# Mutating a minibinder against a glyoxalase-related protein

The target was a glyoxalase-related protein domain-containing protein from Pseudomonadota.

Target sequence: MNIHSIGEAKRRAAQLRKIAAEKGEPLPHGKALERVAREQGAHDWNTLRARLAKAEAPTPAPDFLALRRGSLVEGRYMNQPFTGRIVDVSAEGQTLRLSIHLDQAVDTVAFASFSNMRRRVSGTIGKDGQSAERTSNGIPHLMITRMNS

Starting minibinder: SNLSVEEIVKKLLEELKDDIEKDAKEEVKEWLEEDYEYVKKGEDNGLPIFVIERLLKIAKELNLSEKEVVKFMKEYSKAFKEEMLKQYEELKNQ

Co-folded model of the target and the binder:
């Protein structure tokens, strides 16, 4: 119902275009965006876009190299969400090697008949909180997304 | 070939015994007593990801069926867990 981002607005517009196409009444992309704007109480798309852009204003990125033993973190390991505690950290140039005790074990594989549950994970992250090691689909093995510094 | 899934997997684990010992030894170097207690109670510290990737490569090269892959992974994980417990106990007694 309420749209909170430019991405959501564009997805709604695409939805309207799909519905219109199914009825044989093509709806141009720009007109779909104007319709989304009116649905959201804005005079036009430029007004809605500006409103949503202000709401999306970026916050400063955390400095993940400030993580230390005892830090509480959130992230993803093998693309599975986790919360946990840093139990060991060592600097390796411009990266940190972390060892993390997870609050709940995560399943590190995507097989229907086999689970590989890990409660203790480790990895080396850079300033952006991401490991250089990645899955075949390009997802970092370890991503820290939030920290309690 | 008339080997069962169980016989194939058993043969593979015998061939990979040294890898299990080496990799488990490395894994437990980072363990705390807390980690050992979790694993001993049956809570998981399963296979490291690089081990998973190696096993999947072996399964592909040997054209293992889906059932064979699942059994292989389960039995390997069981053997690996047993070796991790053993290696950690040996490490503590140094």
């Amino acid at each position: 119902m309420n749209i909170h981002s430019i991405g959501e607005a564009k997805r709604r517009a695409a939805q309207l275009r799909k519905i219109a196409a199914e009825k044989g009444e093509p709806l141009p992309h720009g007109k779909a965006l104007e319709r989304v704007a009116r649905e959201q109480g804005a005079h036009d798309w430029n007004t809605l876009r500006a409103r949503l852009a202000k709401a999306e204003a970026p916050t400063p990125a955390p400095d993940f190299l400030a993580l230390r033993r005892g830090s509480l973190v959130e992230g993803r390991y093998m693309n599975q969400p986790f919360t946990g505690r840093i139990v060991d950290v060592s600097a390796e140039g411009q990266t940190l090697r972390l060892s993390i005790h997870l609050d709940q074990a995560v399943d590190t594989v995507a097989f229907a008949s086999f689970s590989n549950m890990r409660r203790r994970v480790s990895g080396t992250i850079g300033k952006d909180g991401q490991s250089a090691e990645r899955t075949s689909n390009g997802i970092p093995h370890l991503m820290i997304t939030r920290m309690n510094s | 070939s008339n080997l069962s899934v169980e016989e194939i997997v058993k043969k593979l684990l015998e061939e990979l015994k040294d890898d299990i010992e080496k990799d488990a030894k490395e894994e437990v170097k980072e363990w705390l007593e807390e980690d050992y207690e979790y694993v001993k109670k049956g809570e998981d510290n399963g296979l490291p990801i690089f081990v998973i990737e190696r096993l999947l490569k072996i399964a592909k090269e040997l054209n293992l069926s889906e059932k064979e892959v699942v059994k292989f992974m389960k039995e390997y994980s069981k053997a690996f867990k047993e070796e991790m417990l053993k290696q950690y106990e040996e490490l503590k007694n140094q």

Every structure and outcome here is a prediction, with no binding measurements behind it.

## Y38E + D44H

Predicted affinity increased with Y38E + D44H. On the binder's second helix, Tyr38 had rested against target His101 and Arg119. Glu38 stayed against Arg119, formed a salt bridge with it and hydrogen-bonded to His101. In the following loop, Asp44 had only grazed the target, whereas His44 settled against its Met117 and Arg119. Either mutation could have supplied the gain. This design became the template, the running best on which further mutations were made.

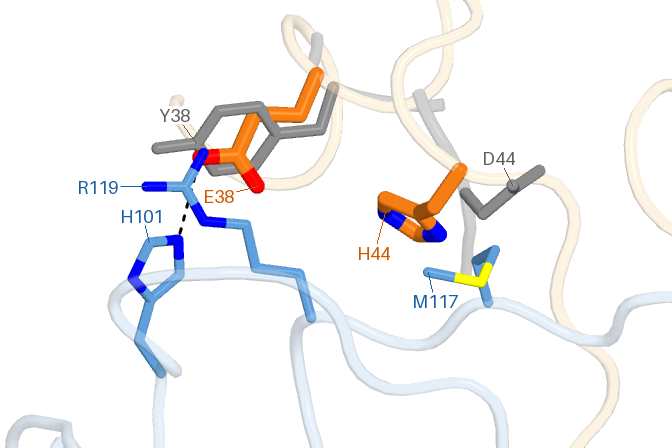
Y38E + D44H, with old side chains in gray, new ones in orange, and target His101, Met117 and Arg119 in blue. The close-ups each come from a single predicted structure, whose polar contacts are dashed; only those that persist from model to model count as bonds in the text.

## E34N + L47D

E34N + L47D scored far below the template and was dropped. Binder Glu34, on helix 2, had made a salt bridge with target Arg85 and a hydrogen bond with His101, while loop residue Leu47 made a backbone hydrogen bond to target Asn116. The model could not place the mutant reliably. Losing the charge at 34 or adding one at 47 might have been responsible.

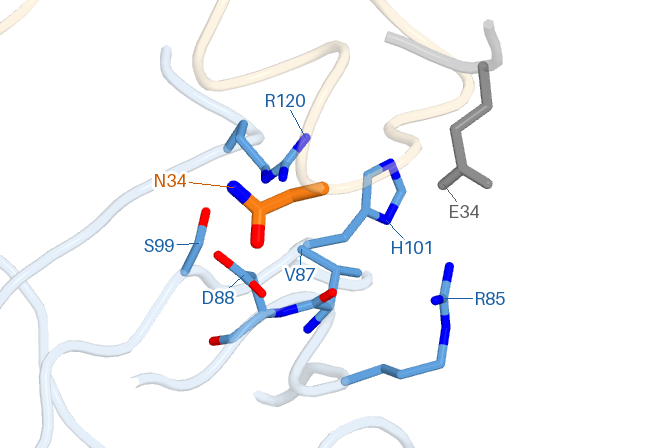
E34N laid onto the template's pose, near target Arg85, His101 and Arg120.

## D35Q + L56I + V70Y + K74H

By the model, D35Q + L56I + V70Y + K74H made the design much less likely to bind, so the template stood. Binder Asp35, on helix 2, had formed a salt bridge with target Arg120, which neutral glutamine cannot do. Leu56 on helix 3 and Val70 and Lys74 on helix 4 had touched a target loop at Phe111, Ser113 and Phe114, respectively. With four mutations and no dependable structure, the cause remained open.

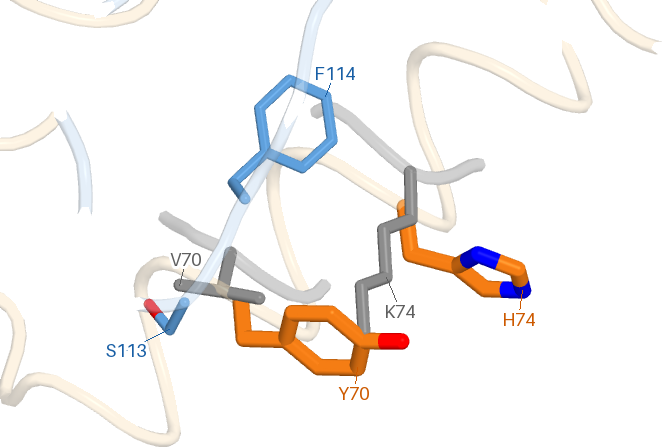
V70Y + K74H beside target Ser113 and Phe114.

## L32I + D35S + L47I + E53D

The design with L32I + D35S + L47I + E53D ranked far lower and was set aside. Ile32 lost leucine's contact with target Val87, and Ser35 lost the salt bridge to target Arg120. Ile47 gained packing against target Phe114 and Asn116, while binder position 53 remained at the fringe of target His141.

The interface also shifted: binder Glu30, Glu34 and Glu38 each lost a polar contact, and helix 4 gained contacts with target Phe111. The new packing apparently could not make up for the losses.

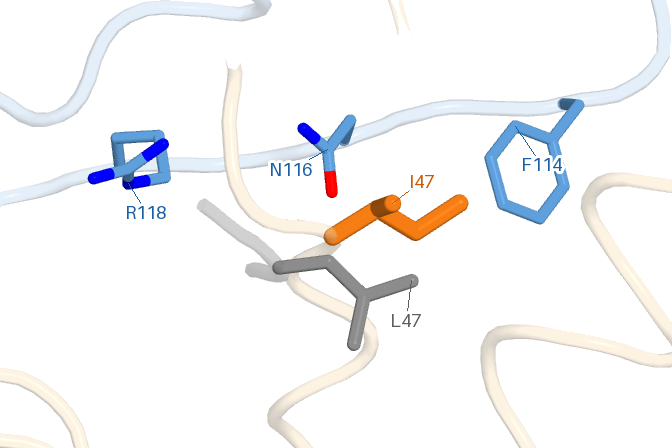
L47I with target Phe114, Asn116 and Arg118.

## K74W + S77D

K74W + S77D was expected to hurt badly, and neither mutation was kept. On binder helix 4, Lys74 and Ser77 had both lain against target Phe114. Trp74 hardly reached that ring, and Asp77 only skimmed target Asn116. A lysine's flexible carbon chain can cover an aromatic ring, and here it may have fitted better than a bulky tryptophan. Aspartate's charge could also have been unwelcome beside this nonpolar group.

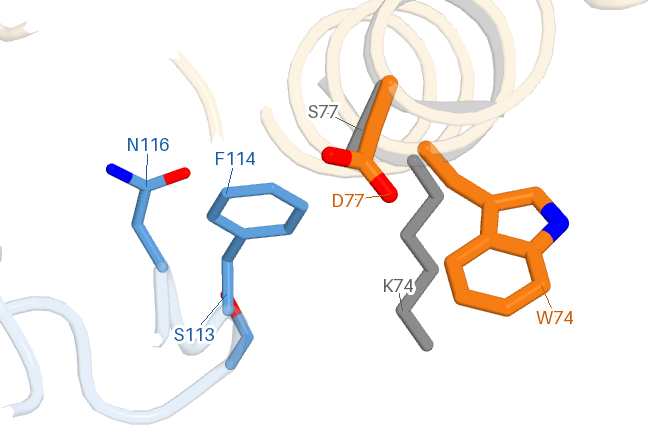
K74W + S77D near target Ser113, Phe114 and Asn116.

## D35S

With D35S alone, predicted affinity decreased sharply. Binder Asp35 had both leaned on target Arg120 and paired with its positive charge, and the serine mutant gave no trustworthy complex. Serine is shorter and neutral, so the lost salt bridge was a plausible cause. This mutation might also have been enough to sink the earlier design that contained it. The template kept Asp35.

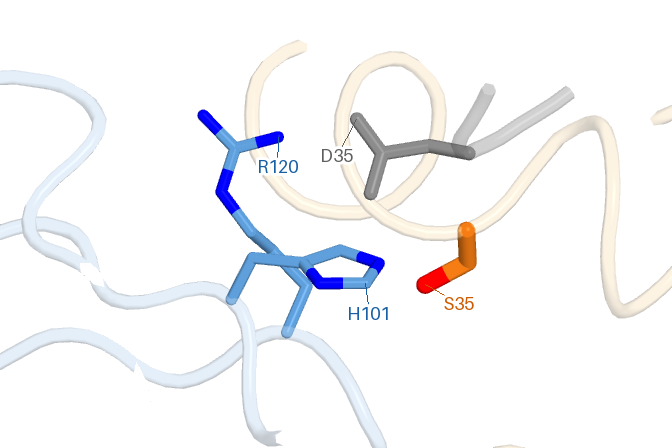
D35S laid onto the template's pose, with target His101 and Arg120.

## W31Q + E34G + V70N + K74F

W31Q + E34G + V70N + K74F scored far below the template and was discarded. Gly34 gave up glutamate's salt bridge to target Arg85 and hydrogen bond to His101, and glycine may also have loosened the helix. Phe74 made only glancing contact with target Phe114, as tryptophan had. Asn70 traded packing for a hydrogen bond with target Ser113, and binder position 31 stayed marginal. The losses at 34 and 74 were the likeliest causes, though neither was isolated.

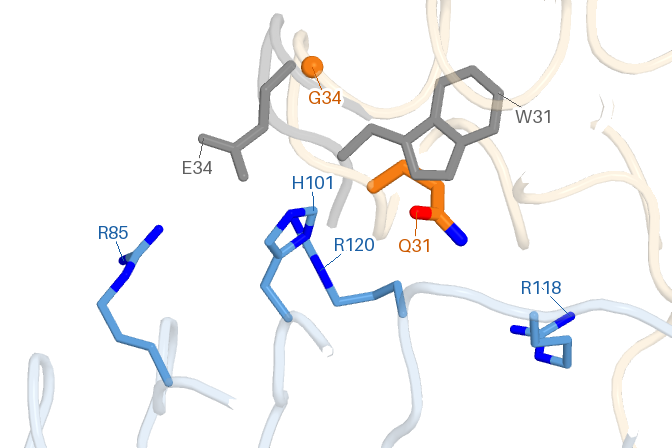
W31Q + E34G among target Arg85, His101, Arg118 and Arg120.

## L47Y

L47Y left the design far less likely to bind, by the model, and Leu47 stayed. Tyr47 preserved the binder loop's backbone hydrogen bond to target Asn116 and added packing against Phe114 and Asn116. The contacts did not explain the drop.

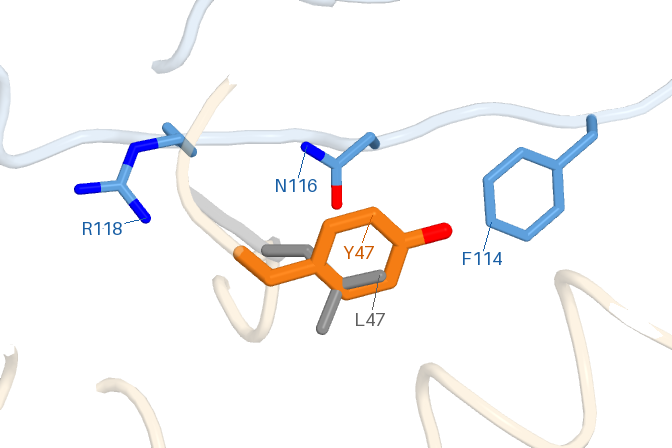
L47Y next to target Phe114, Asn116 and Arg118.

## E38W

E38W ranked higher and became the new template. Binder Glu38 had offered a hydrogen bond to target His101 and a salt bridge to Arg119, whereas Trp38 packed against both. Nearby, binder Glu43 picked up a salt bridge to Arg119 and Asp35 a hydrogen bond to His101. Binder Leu32 moved from target Val87 to His101, and Glu34 lost its bridge to target Arg85.

A broad aromatic ring suits the flat faces of histidine and arginine. The gain may have come from adding that surface while neighbors took over the polar contacts.

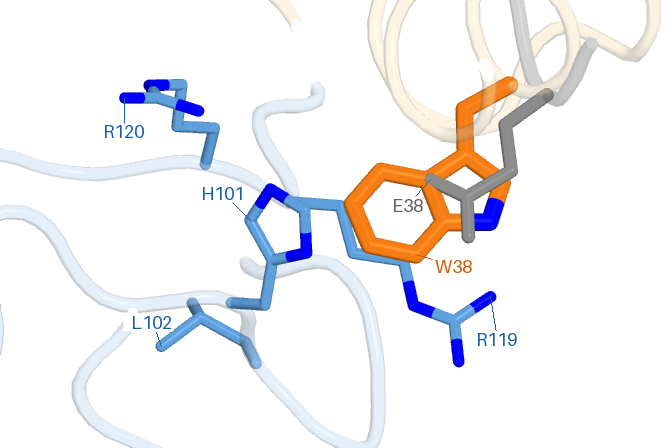
E38W with target His101, Leu102, Arg119 and Arg120.

## W31F + L32D + N45D + I49P

W31F + L32D + N45D + I49P was expected to help, and all four mutations entered the template. Phe31 sat against target Arg120, which tryptophan had only brushed. Asp32 largely gave up leucine's contact with target His101, and Asp45 retained a main-chain hydrogen bond with target Met117. On helix 3, Ile49 had touched target Tyr77, Met78 and Thr108, while Pro49 touched just Met78.

Elsewhere, binder Glu34 regained target Arg85, Glu43 added a backbone hydrogen bond with target Arg119, and Ile52 lost target Asn116. Better packing at 31 or proline's suitability for the start of a helix could have contributed, but no single mutation could be credited.

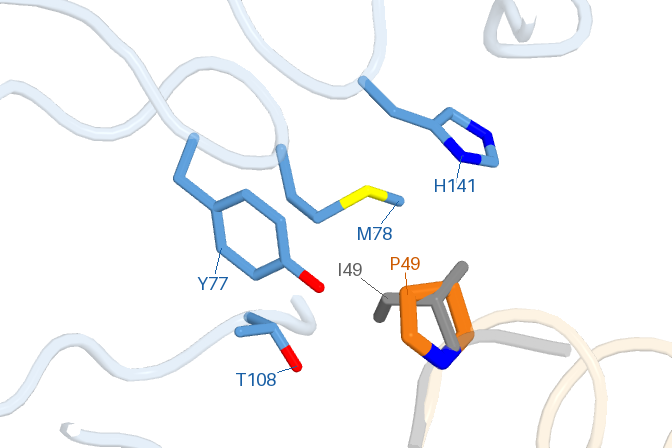
I49P beside target Tyr77, Met78, Thr108 and His141.

## H44D

H44D restored the starting residue, and predicted affinity decreased steeply. In this template, binder His44 lay against target Arg118 and Arg120 and hydrogen-bonded to the backbone of Arg119 and Arg120. Asp44 kept those bonds, shifted its packing from Arg118 to Arg119 and even formed a salt bridge with Arg120. However, binder Glu30 lost its backbone hydrogen bond to Arg120, and Glu34 its bridge to target Arg85.

An acid between binder Glu43 and Asp45 may have concentrated too much negative charge in the loop. His44 was retained.

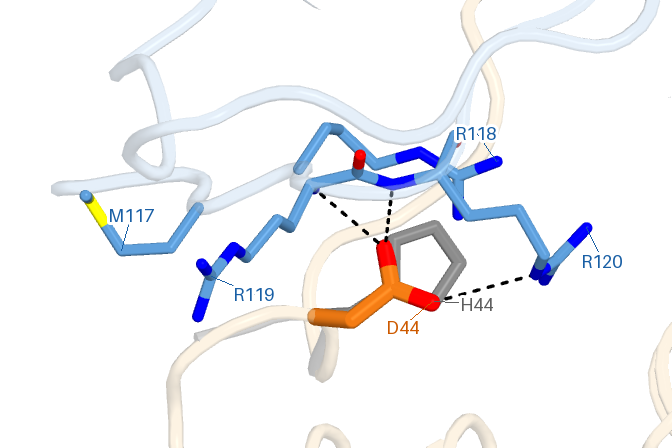
H44D along target Met117, Arg118, Arg119 and Arg120.

## D35I + E53S

D35I + E53S scored below the template and was not carried forward. Ile35 still touched target His101 and Arg120 but could not reproduce aspartate's hydrogen bond or salt bridge, and binder Glu30 also lost its bonds to Arg120. Ser53 surrendered only a faint contact with target His141, making position 35 the more probable source of the decline.

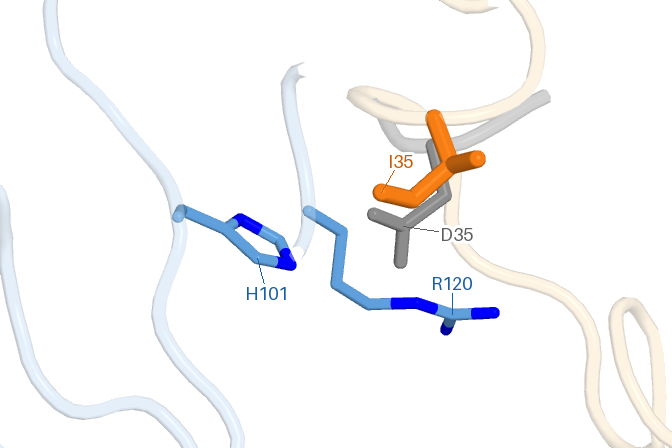
D35I facing target His101 and Arg120.

## E43Q + I52E

The model rated E43Q + I52E much less likely to bind, leaving the template unchanged. Binder Glu43 had held target Arg119 through a backbone hydrogen bond and a salt bridge, and Ile52 on helix 3 had rested on target Val109. No convincing arrangement emerged for the mutant. Removing a charge beside an arginine and adding one beside a valine were both plausible costs.

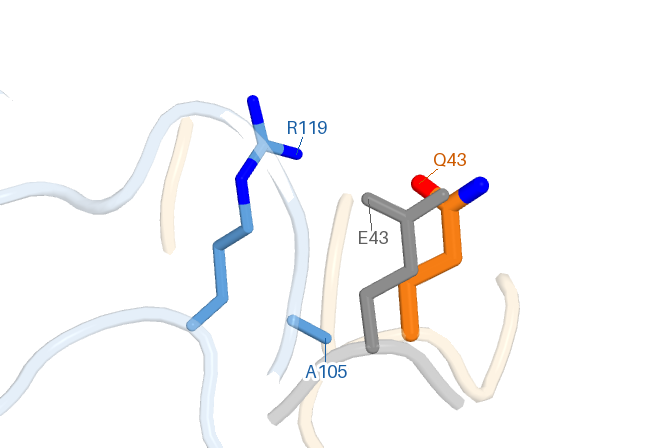
E43Q near target Ala105 and Arg119.

## I52V

Predicted affinity was about the same with I52V, so the template kept Ile52. Valine, one carbon smaller, maintained the contact with target Val109, suggesting that either branched nonpolar side chain would serve. Binder Met73 gained contact with target Phe111, while Glu34 lost its salt bridge to target Arg85.

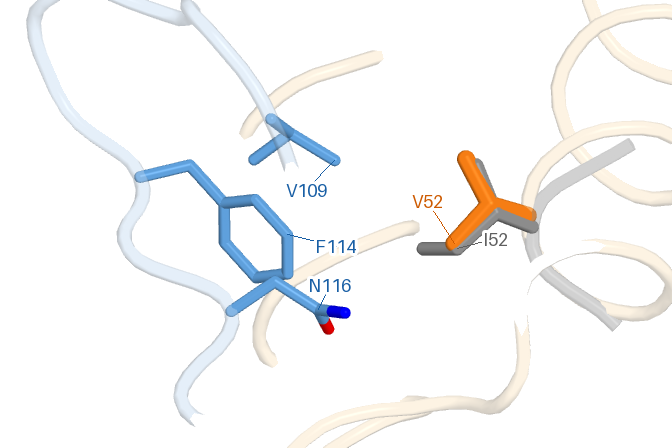
I52V with target Val109, Phe114 and Asn116.

## D35L

D35L ranked far lower than the template and was rejected. Leu35 still touched target Arg120 but lost the salt bridge and the contacts with His101. Binder Glu30 also lost its bonds to Arg120, and a new bridge from binder Asp32 to that arginine evidently did not compensate. Leucine resembles aspartate in shape, so this result, together with D35S, pointed to a need for the carboxylate itself.

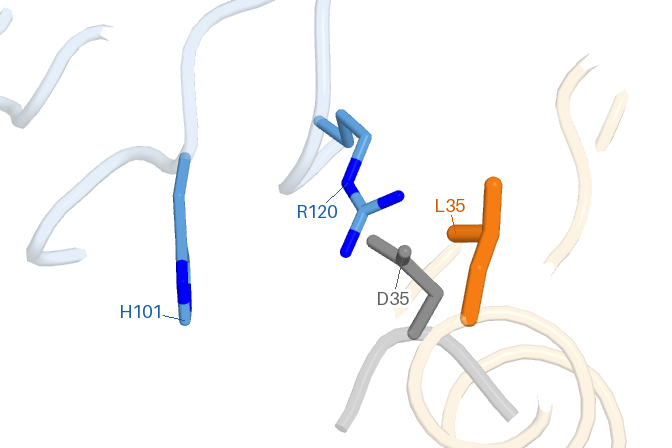
D35L beside target His101 and Arg120.

## W38I + E43W

W38I + E43W was expected to hurt severely and was left behind. Binder Trp38 had covered target His101 and Arg119, and Glu43 had paired with that same arginine. The mutant could not be positioned with confidence. Taking away both the ring at 38 and the charge at 43 may have left Arg119 poorly held, though their effects could not be separated.

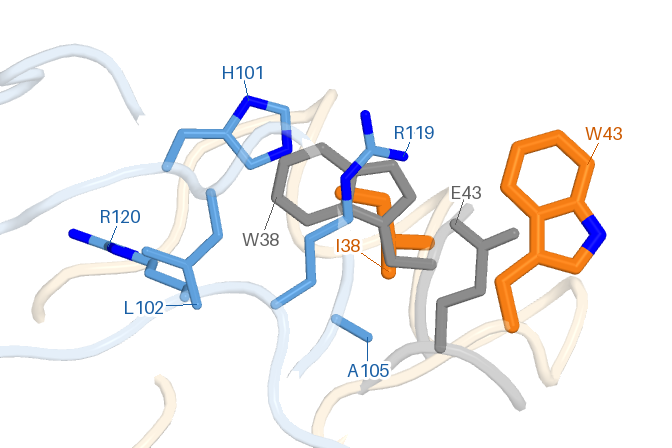
W38I + E43W around target His101, Ala105, Arg119 and Arg120.

## The final design

The best design was the template that emerged from W31F + L32D + N45D + I49P. Relative to the start, it carried W31F + L32D + Y38W + D44H + N45D + I49P. It ranked far higher than the starting minibinder, and its interface was predicted with confidence.

Final sequence: SNLSVEEIVKKLLEELKDDIEKDAKEEVKEFDEEDYEWVKKGEHDGLPPFVIERLLKIAKELNLSEKEVVKFMKEYSKAFKEEMLKQYEELKNQ

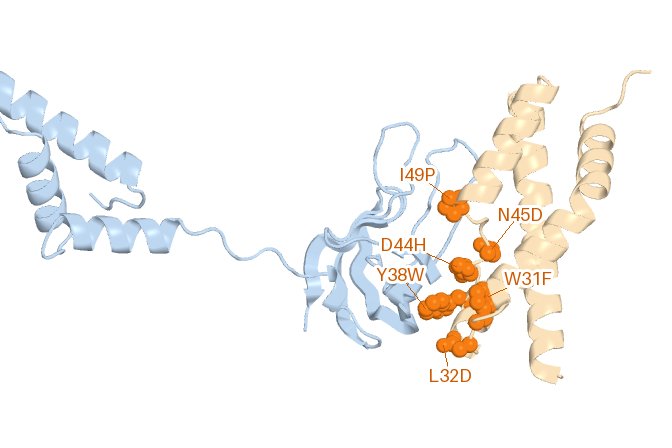
The final complex, with the target in pale blue, the binder in pale orange and side chains that differ from the start as orange spheres.

## What this target wants from a binder

The predictions favored a binder whose second helix and flanking loops met target His101 and Arg118 to Arg120 with well-placed acids and flat rings. Single mutations gave the clearest evidence: aspartate at binder position 35 for Arg120 and His101, tryptophan at 38 for His101 and Arg119, and histidine rather than aspartate at 44. Binder Glu34, Glu43 and Phe31 fitted the same pattern, although they were only changed in combinations. The backbone of binder residues 43 to 47 added hydrogen bonds along the target loop.

A second, largely nonpolar patch paired binder isoleucine or valine at 52 with target Val109, Leu56 with target Phe111, and Met73, Lys74 and Ser77 with target Phe114.

The predictions argued against neutral residues at 35, aspartate at 44 and tyrosine at 47. More tentatively, they disfavored other replacements of Leu47, removing the acids at 34 or 43, rings at 74, and acids at 52 or 77. Extra packing or a new salt bridge did not by itself mean higher predicted affinity.